# Sequence changes in a nanobody designed against a YbgC/FadM family thioesterase

The target is a YbgC/FadM family acyl-CoA thioesterase from Cellvibrionales.

Target sequence: MNDFDMKARVYIEDTDAGGIVYYANYLRFMERARTEFFRRLGYLKPALFNGFQFVVRDVSVRYLKPAFLDDELSISVALIGVSRFAFEMSQEIHRFDERLVIGFVKSVCVEEKNKRLTKMPNKLFELLQSHTIQ

Starting nanobody (binder) sequence, numbered sequentially: QGQLVESGGGLVQPGGSLRLSCADAGSNFGDGDIAWYRQAPGKERELVARIVMDKWIYYADFVKGRFTISRDNAKSTLYLQMNSLKPEDTAMYYCARLAAVGGQLYLYWGQGTRVTVSA

Folding the sequences together gives this model.
């Protein structure tokens, strides 16, 4: 099992009028959870690797129920596909056992200097393969 | 709390077809992440097919176009249409979904349905 989740509290800065999380801010929660997923794998700054970076290519999000001010959220990360050039993740946001948001993210590996598609390092590729849900 | 229940397994000759079903009587799947896995005798459980949000579908390499995953969210049912079956496909087939309870992520498994492909 290579699933992961991160906890986050909804603060007033995350909400719009009425105390509901502004829909775009769910993407920030998702991004933080992906960052913590890589941190647990030993990659402390996954967007700023030695000569390469991951950039988001595709995001799909379905909003089922709103999150409110002071809610404690669980944001999951499941690595579901990986190639030498990209990874794909499934993410969900929950309040206790209630599912609020479903997401999919595809990120591609690019050279930091010229943003051209590049192969991720073999060590990282193998590590991600071992953490893909099987 | 929901439980996943697989059905549709059985004995079939090589080249035959089966349609597996996975029902979740206790909750609605929604558009979430749900998958079929299989485990042959003496082997590790392996991914067969996975669907996220009705749109993002993944197949293991050994499937090679023979199987199709789909779901009907109104009926909370996941399907696996298996065509051109081979003896190598003999296994227990399970559905599994991700769920969070109290902020902890769990992988829920069904009890499985047996598929036997014999010449």
């Amino acid at each position: 099992m290579n699933d992961f989740d991160m906890k986050a509290r909804v603060y007033i800065e995350d909400t719009d009028a009425g105390g509901i999380v502004y829909y775009a801010n769910y993407l920030r929660f998702m991004e933080r959870a992906r960052t913590e997923f890589f941190r647990r794998l030993g990659y402390l700054k996954p967007a700023l690797f030695n000569g390469f970076q991951f950039v988001v290519r595709d995001v799909s999000v379905r909003y089922l129920k709103p999150a409110f001010l002071d809610d404690e959220l669980s944001i999951s990360v499941a690595l579901i596909g990986v190639s030498r050039f990209a990874f794909e993740m499934s993410q969900e946001i929950h309040r206790f056992d209630e599912r609020l948001v479903i997401g999919f993210v595809k990120s591609v590996c690019v050279e930091e200097k010229n943003k051209r598609l590049t192969k991720m390092p073999n060590k990282l590729f193998e590590l991600l393969q071992s953490h893909t849900i099987q | 709390q929901g439980q996943l229940v697989e059905s549709g397994g059985g004995l079939v000759q090589p080249g035959g077809s089966l349609r597996l079903s996975c029902a979740d009587a206790g909750s609605n799947f929604g558009d979430g992440d749900i998958a079929w896995y299989r485990q042959a005798p003496g082997k590790e459980r392996e991914l067969v097919a996975r669907i996220v949000m009705d749109k993002w579908i993944y197949y293991a390499d050994f499937v090679k176009g023979r199987f199709t995953i789909s779901r009907d969210n109104a009926k909370s049912t996941l399907y696996l249409q298996m065509n051109s079956l081979k003896p190598e496909d003999t296994a227990m087939y399970y559905c599994a979904r991700l769920a969070a309870v109290g902020g902890q992520l769990y992988l829920y498994w069904g009890q499985g349905t047996r598929v036997t492909v014999s010449a």

All structures and binding effects are model predictions, and experiments might show otherwise.

## 1. G103D and L105R

G103D and L105R are evaluated together against the starting design, the first incumbent, and their predicted effect on binding is unfavorable. In the binder's CDR3, Gly103 grazes target Asp5, Lys7, Ser74 and Phe96, while Leu105 rests against target Ser76. The variant cannot be placed reliably, so its contacts are unknown. An aspartate near target Asp5 may be repelled, or arginine may pack less well than leucine.

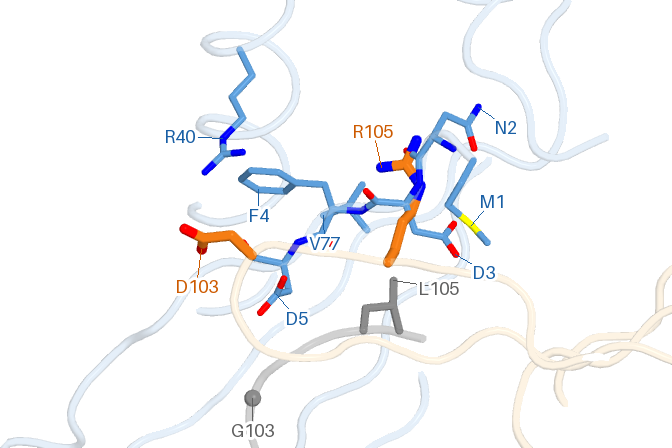
G103D and L105R overlaid on the incumbent's pose near target Asp3, Phe4 and Asp5, with old side chains gray, new ones orange and target residues blue. In every panel, a dashed line is a polar contact in that particular model; the text follows the consensus of the predictions, so the two can differ.

## 2. M53R and W56Y

The design carrying M53R and W56Y has much lower predicted affinity than the incumbent. In CDR2, Met53 lies across target Ser60, Val61, Arg62, Ile102 and Gly103, and Trp56 meets target Phe104. No dependable binding geometry emerges for the variant. Replacing a neutral side chain with a positive one beside target Arg62 is a plausible cost, although this design does not separate the two changes.

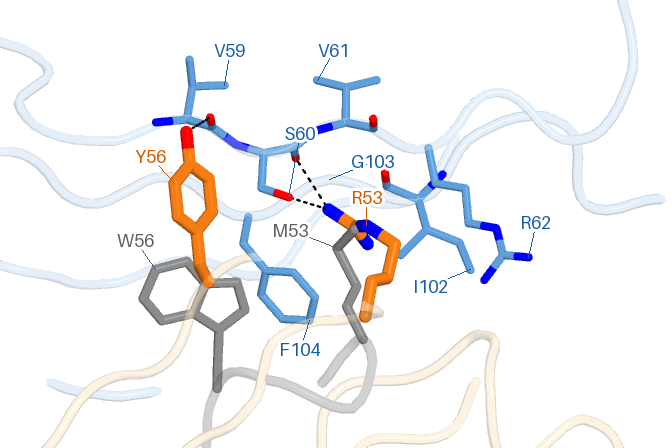
M53R and W56Y with target Ser60, Arg62, Ile102 and Phe104.

## 3. G102V

For G102V, the prediction is worse binding. Gly102 of CDR3 only brushes target Phe96 and Asp97, and the valine's placement is uncertain. A branched side chain may crowd this edge of the interface or restrict the loop's backbone.

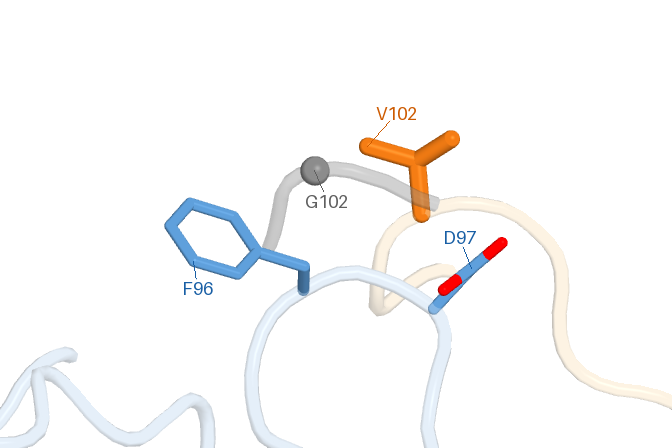
G102V beside target Phe96 and Asp97.

## 4. G30E

Once G30E is made, the modelled interaction with the target is weakened. Gly30 of CDR1 sits at the fringe of target Arg99, which hydrogen-bonds to the backbone of binder Phe29. Glutamate could in principle pair with that arginine, but no reliable structure supports such a pairing. The loop may instead depend on glycine's conformational freedom.

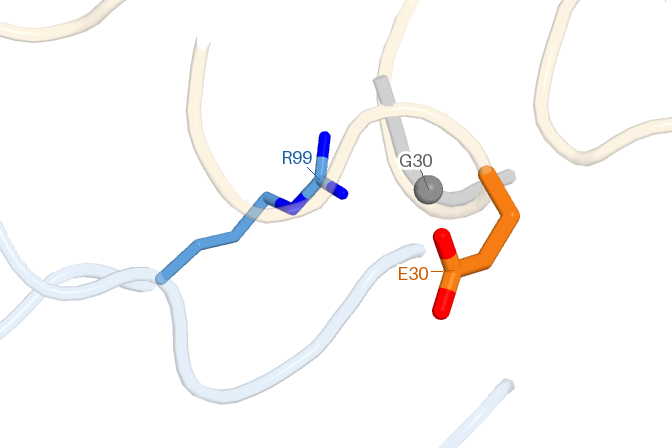
G30E overlaid on the incumbent's pose beside target Arg99.

## 5. M53D and A100S

Here M53D and A100S are examined, and predicted binding is greatly diminished. The changes affect Met53 of CDR2, on the target patch around Val61 and Ile102, and Ala100 of CDR3, against target His94. The new contacts are unresolved, and either change could contribute. Aspartate seems the likelier cause, being shorter than methionine and costly to remove from water.

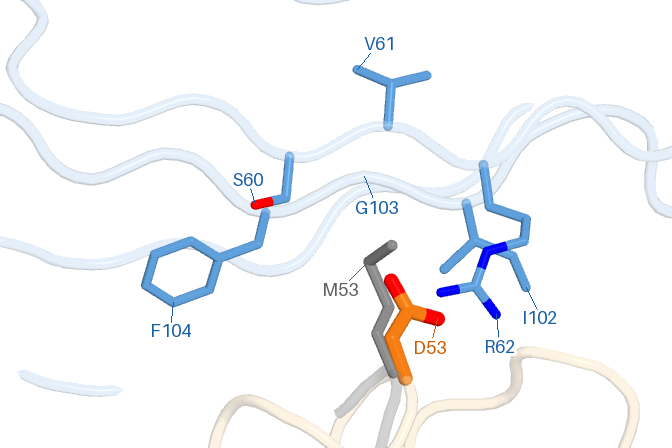
M53D overlaid on the incumbent's pose among target Ser60, Val61, Arg62 and Ile102.

## 6. D31N and G32A

The computed effect of D31N and G32A on binding, judged against the incumbent, is a large reduction. In CDR1, Asp31 forms a salt bridge with target Arg62, and Gly32 lies just within reach of target Glu92, Arg99 and Ile102. The variant has no well-defined position on the target. Asparagine removes the charge needed for the bridge, while alanine adds a methyl group where space or backbone geometry may require glycine.

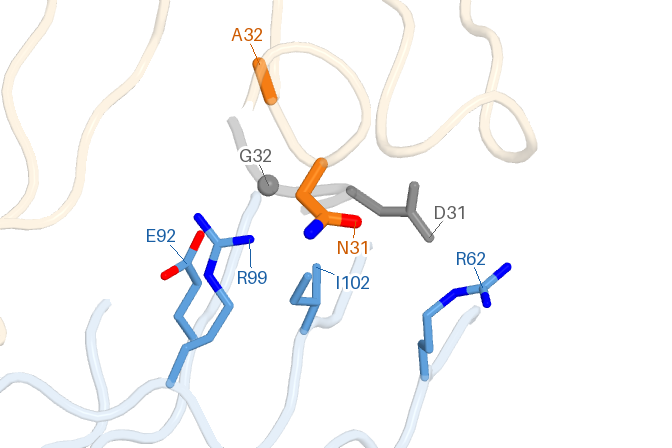
D31N and G32A with target Arg62, Glu92, Arg99 and Ile102.

## 7. G102A

G102A is evaluated for its effect on binding, and the prediction is neutral. Binder Ala102 gains a backbone hydrogen bond to target Asp97, which glycine only skimmed. In the framework, Leu47 gains contact with target Ile133, but Tyr37 loses its hydrogen bond and packing with target Gln134. These effects may cancel. The position appears to accept a methyl group more readily than valine's bulk, but the change is not kept.

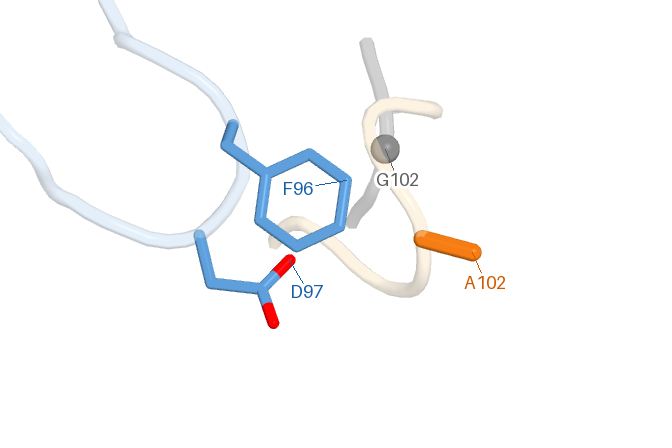
G102A beside target Phe96 and Asp97.

## 8. D31E

The D31E design has a predicted affinity similar to the incumbent's. Binder Glu31 lies against target Arg62 and forms a salt bridge with it, just as aspartate does. The flexible side chains presumably absorb the extra methylene without gaining anything from it, and the incumbent stands.

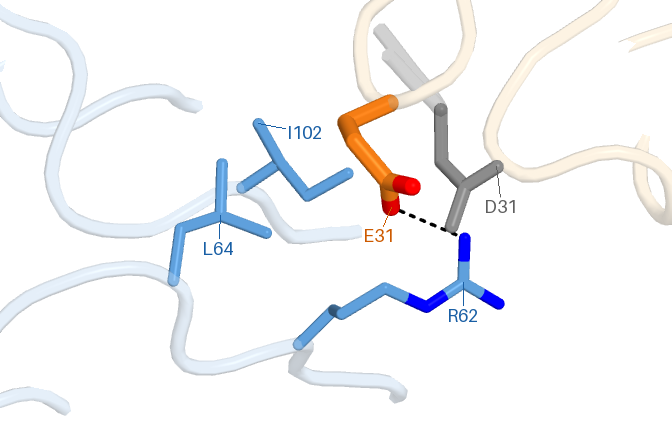
D31E with target Arg62, Leu64 and Ile102.

## 9. D31S and V52F

For D31S with V52F, the prediction is far worse binding. Serine cannot reproduce binder Asp31's salt bridge to target Arg62. Val52 of CDR2 makes only glancing contact with target Ile80 and Ser90, but light contact need not mean there is room for a phenyl ring. With no trustworthy model of the complex, lost contact and crowding both remain possible.

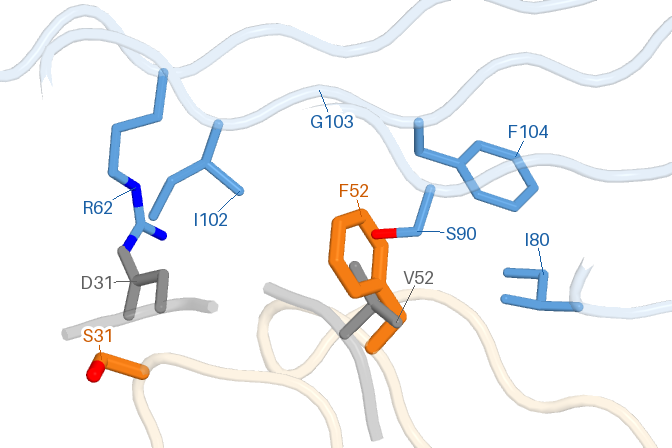
D31S and V52F with target Arg62, Ile80, Ser90 and Phe104.

## 10. G32E and Q104H

Once G32E and Q104H are made, the predicted interaction is severely undermined. Binder Gly32 is near target Glu92, Arg99 and Ile102, and Gln104 of CDR3 scarcely reaches target Asp5. The variant's contacts cannot be assigned. Both designs that replace Gly32 fare very poorly, which suggests a need for glycine there, although each carries a second change.

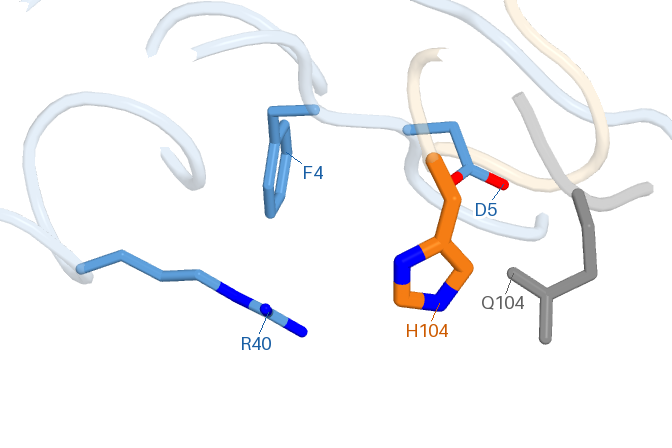
Q104H overlaid on the incumbent's pose near target Phe4, Asp5 and Arg40.

## 11. L98Y

Here L98Y is examined, and it diminishes computed binding. Leu98 of CDR3 has marginal contact with target Asp3 and Glu92, and the tyrosine variant yields no convincing arrangement. The contacts do not explain the loss, though a larger, rigid ring might disturb the base of the loop.

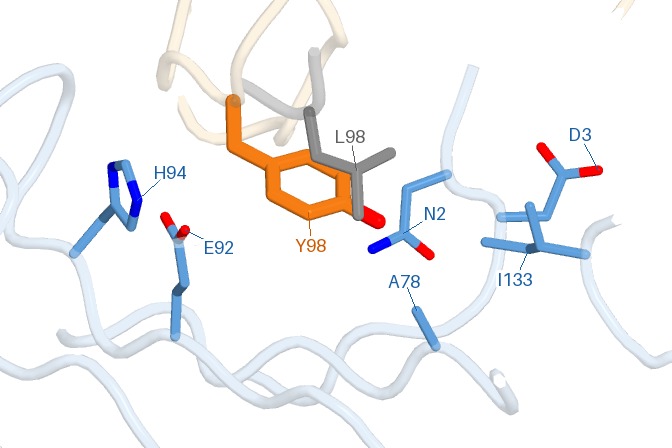
L98Y with target Asp3, Ala78, Glu92, His94 and Ile133.

## 12. D31N and W56Y

The predicted effect of D31N and W56Y on binding, relative to the incumbent, is an improvement. Binder Asn31 still leans on target Arg62, without the salt bridge. Binder Tyr56 retains tryptophan's contact with target Phe104 and adds packing and a hydrogen bond to target Ser60. Elsewhere, binder Val52 settles against target Ser90, and binder Ala100 leaves target His94.

The new hydrogen bond may help, but neither change is isolated. The salt bridge appears dispensable here, which points toward G32A as the main liability in design 6. This design becomes the incumbent.

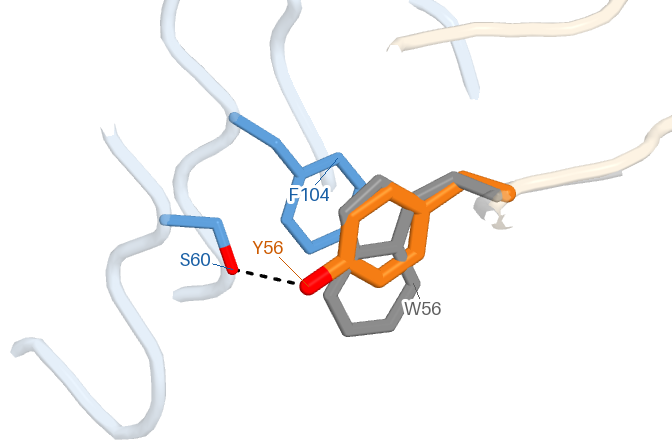
W56Y with target Ser60 and Phe104.

## 13. Y56W and Q104V

Y56W and Q104V are evaluated together, and the predicted effect on binding is favorable. The restored binder Trp56 keeps tyrosine's hydrogen bond to target Ser60 and contact with Phe104, and also reaches target Asp58. Binder Val104 sits against target Asp3 and Asp5, where glutamine had no persistent partner.

The nanobody also shifts. Its Val52 moves from target Ser90 to Phe104, and its Ala100 and Leu105 gain target His94 and Ala78, respectively. Binder Phe29 loses its backbone hydrogen bond to target Arg99, and binder Tyr58 parts from target Ile80. The gain may reflect this overall repacking and cannot be assigned to either change. The new incumbent carries Asn31, Trp56 and Val104.

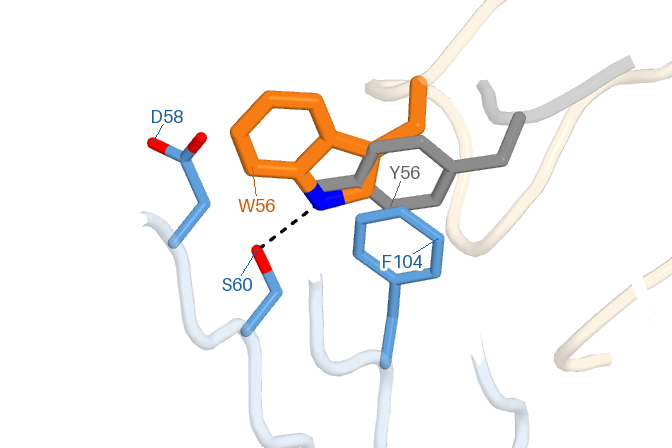
Y56W with target Asp58, Ser60 and Phe104.

## 14. M53Y and W56T

The design with M53Y and W56T has far lower predicted affinity than the incumbent. Binder Met53 occupies its usual patch, now with a backbone hydrogen bond to target Arg62, while binder Trp56 spans target Asp58, Ser60 and Phe104. The variant cannot be positioned with confidence. Tyrosine may be too rigid to follow the surface as methionine does, and threonine is probably too small to replace an aromatic ring.

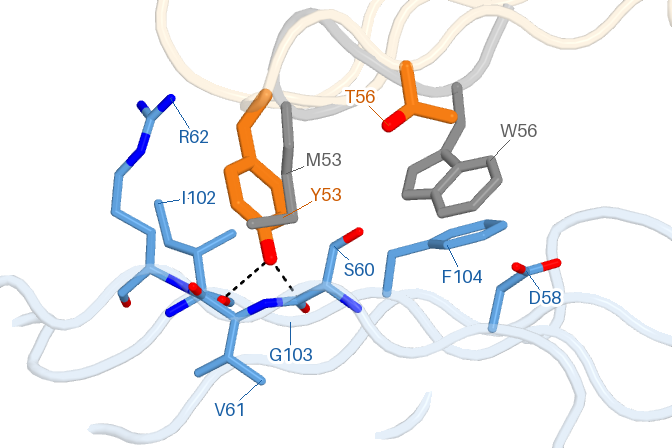
M53Y and W56T with target Asp58, Ser60, Arg62, Ile102 and Phe104.

## 15. D33F

For D33F, the prediction is far better binding. Asp33 of CDR1 hydrogen-bonds to target Ser90, whereas Phe33 lies against target Ile80, a contact that binder Arg50 gives up. Covering a hydrophobic strand residue with an aromatic ring, while no longer drawing a carboxylate out of water, plausibly outweighs the lost hydrogen bond. The gain belongs to this single change, which is carried forward.

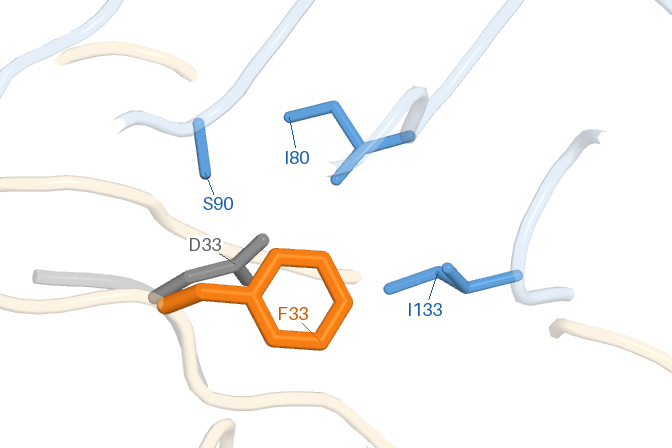
D33F with target Ile80, Ser90 and Ile133.

## 16. W56Y and L105A

Once W56Y and L105A are made, the modelled interaction is weakened. Binder Tyr56 preserves the contacts with target Ser60 and Phe104 but loses Asp58. Binder Leu105 covers target Ser76, Ala78 and Glu92, whereas alanine only skims the surface, and a new contact between binder Leu98 and target Ala78 does not make up the difference. Since Tyr56 is compatible with a gain in design 12, shortening Leu105 is the more suspect change, though both may contribute.

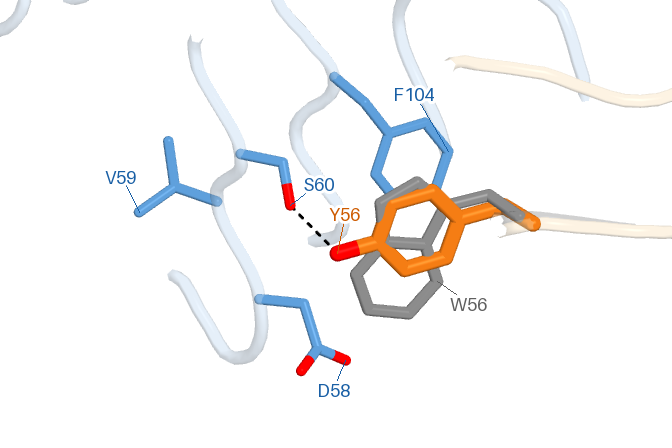
W56Y with target Asp58, Val59, Ser60 and Phe104.

## 17. M53R

Here M53R is examined alone, and predicted binding is diminished. Binder Arg53 hydrogen-bonds to target Ser60 and the backbone of target Ile102, but gives up methionine's broad packing. Binder Trp56 also loses its hydrogen bond to target Ser60, and binder Leu98 loses contact with target Ile133. The new polar bonds seem a poor exchange for a close, uncharged fit beside target Arg62, consistent with designs 2, 5 and 14.

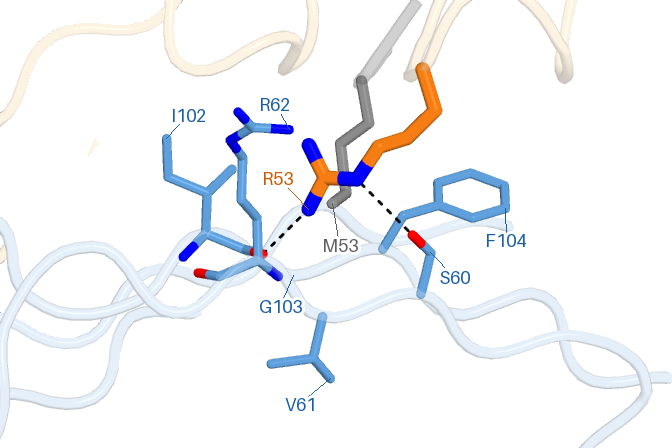
M53R with target Ser60, Val61, Arg62, Ile102 and Gly103.

## Final design and target preferences

The best design overall is design 15. It differs from the start by D31N, D33F and Q104V and is predicted to bind far better.

Final sequence: QGQLVESGGGLVQPGGSLRLSCADAGSNFGNGFIAWYRQAPGKERELVARIVMDKWIYYADFVKGRFTISRDNAKSTLYLQMNSLKPEDTAMYYCARLAAVGGVLYLYWGQGTRVTVSA

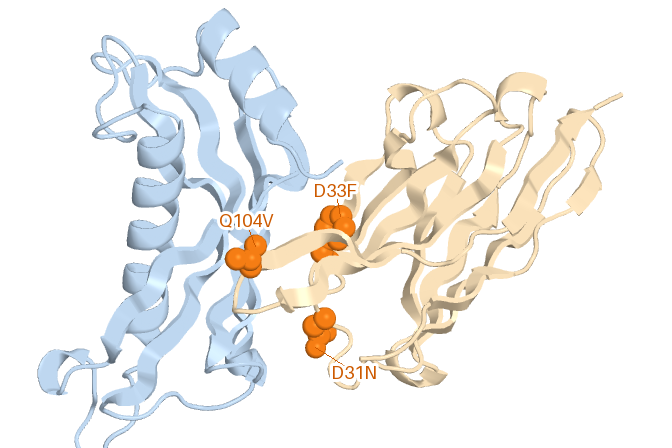
The final complex, with the target pale blue, the binder pale orange and side chains that differ from the start as orange spheres.

The predictions favor a binder that covers the target's strands with nonpolar and aromatic side chains. In the confidently modelled final complex, binder Phe33 meets target Ile80, and its advantage over aspartate is the clearest gain from a single change. Binder position 53 favors flexible, uncharged methionine across target Ser60 to Arg62, Ile102 and Gly103. Position 56 suits an aromatic residue that can contact target Phe104 and hydrogen-bond to Ser60. Tyrosine does both, and tryptophan also reaches target Asp58. Binder Val52 adds packing against target Phe104, and binder Arg50 forms a salt bridge with target Glu88.

In CDR3, the favored arrangement has Val104 against target Asp3 and Asp5 and Leu105 over target Ser76, Ala78 and Glu92, although neither position is tested alone. Binder Leu98 and Leu107 meet the target's C-terminal end, and binder Ala100 meets target His94. In CDR1, position 31 appears not to need a charge.

The predictions argue against arginine at binder position 53, glutamate at 30, tyrosine at 98 and valine at 102. With less certainty, because the evidence comes from paired changes, they also disfavor aspartate or tyrosine at 53, replacing Gly32, enlarging Val52, and small side chains at 56 or 105.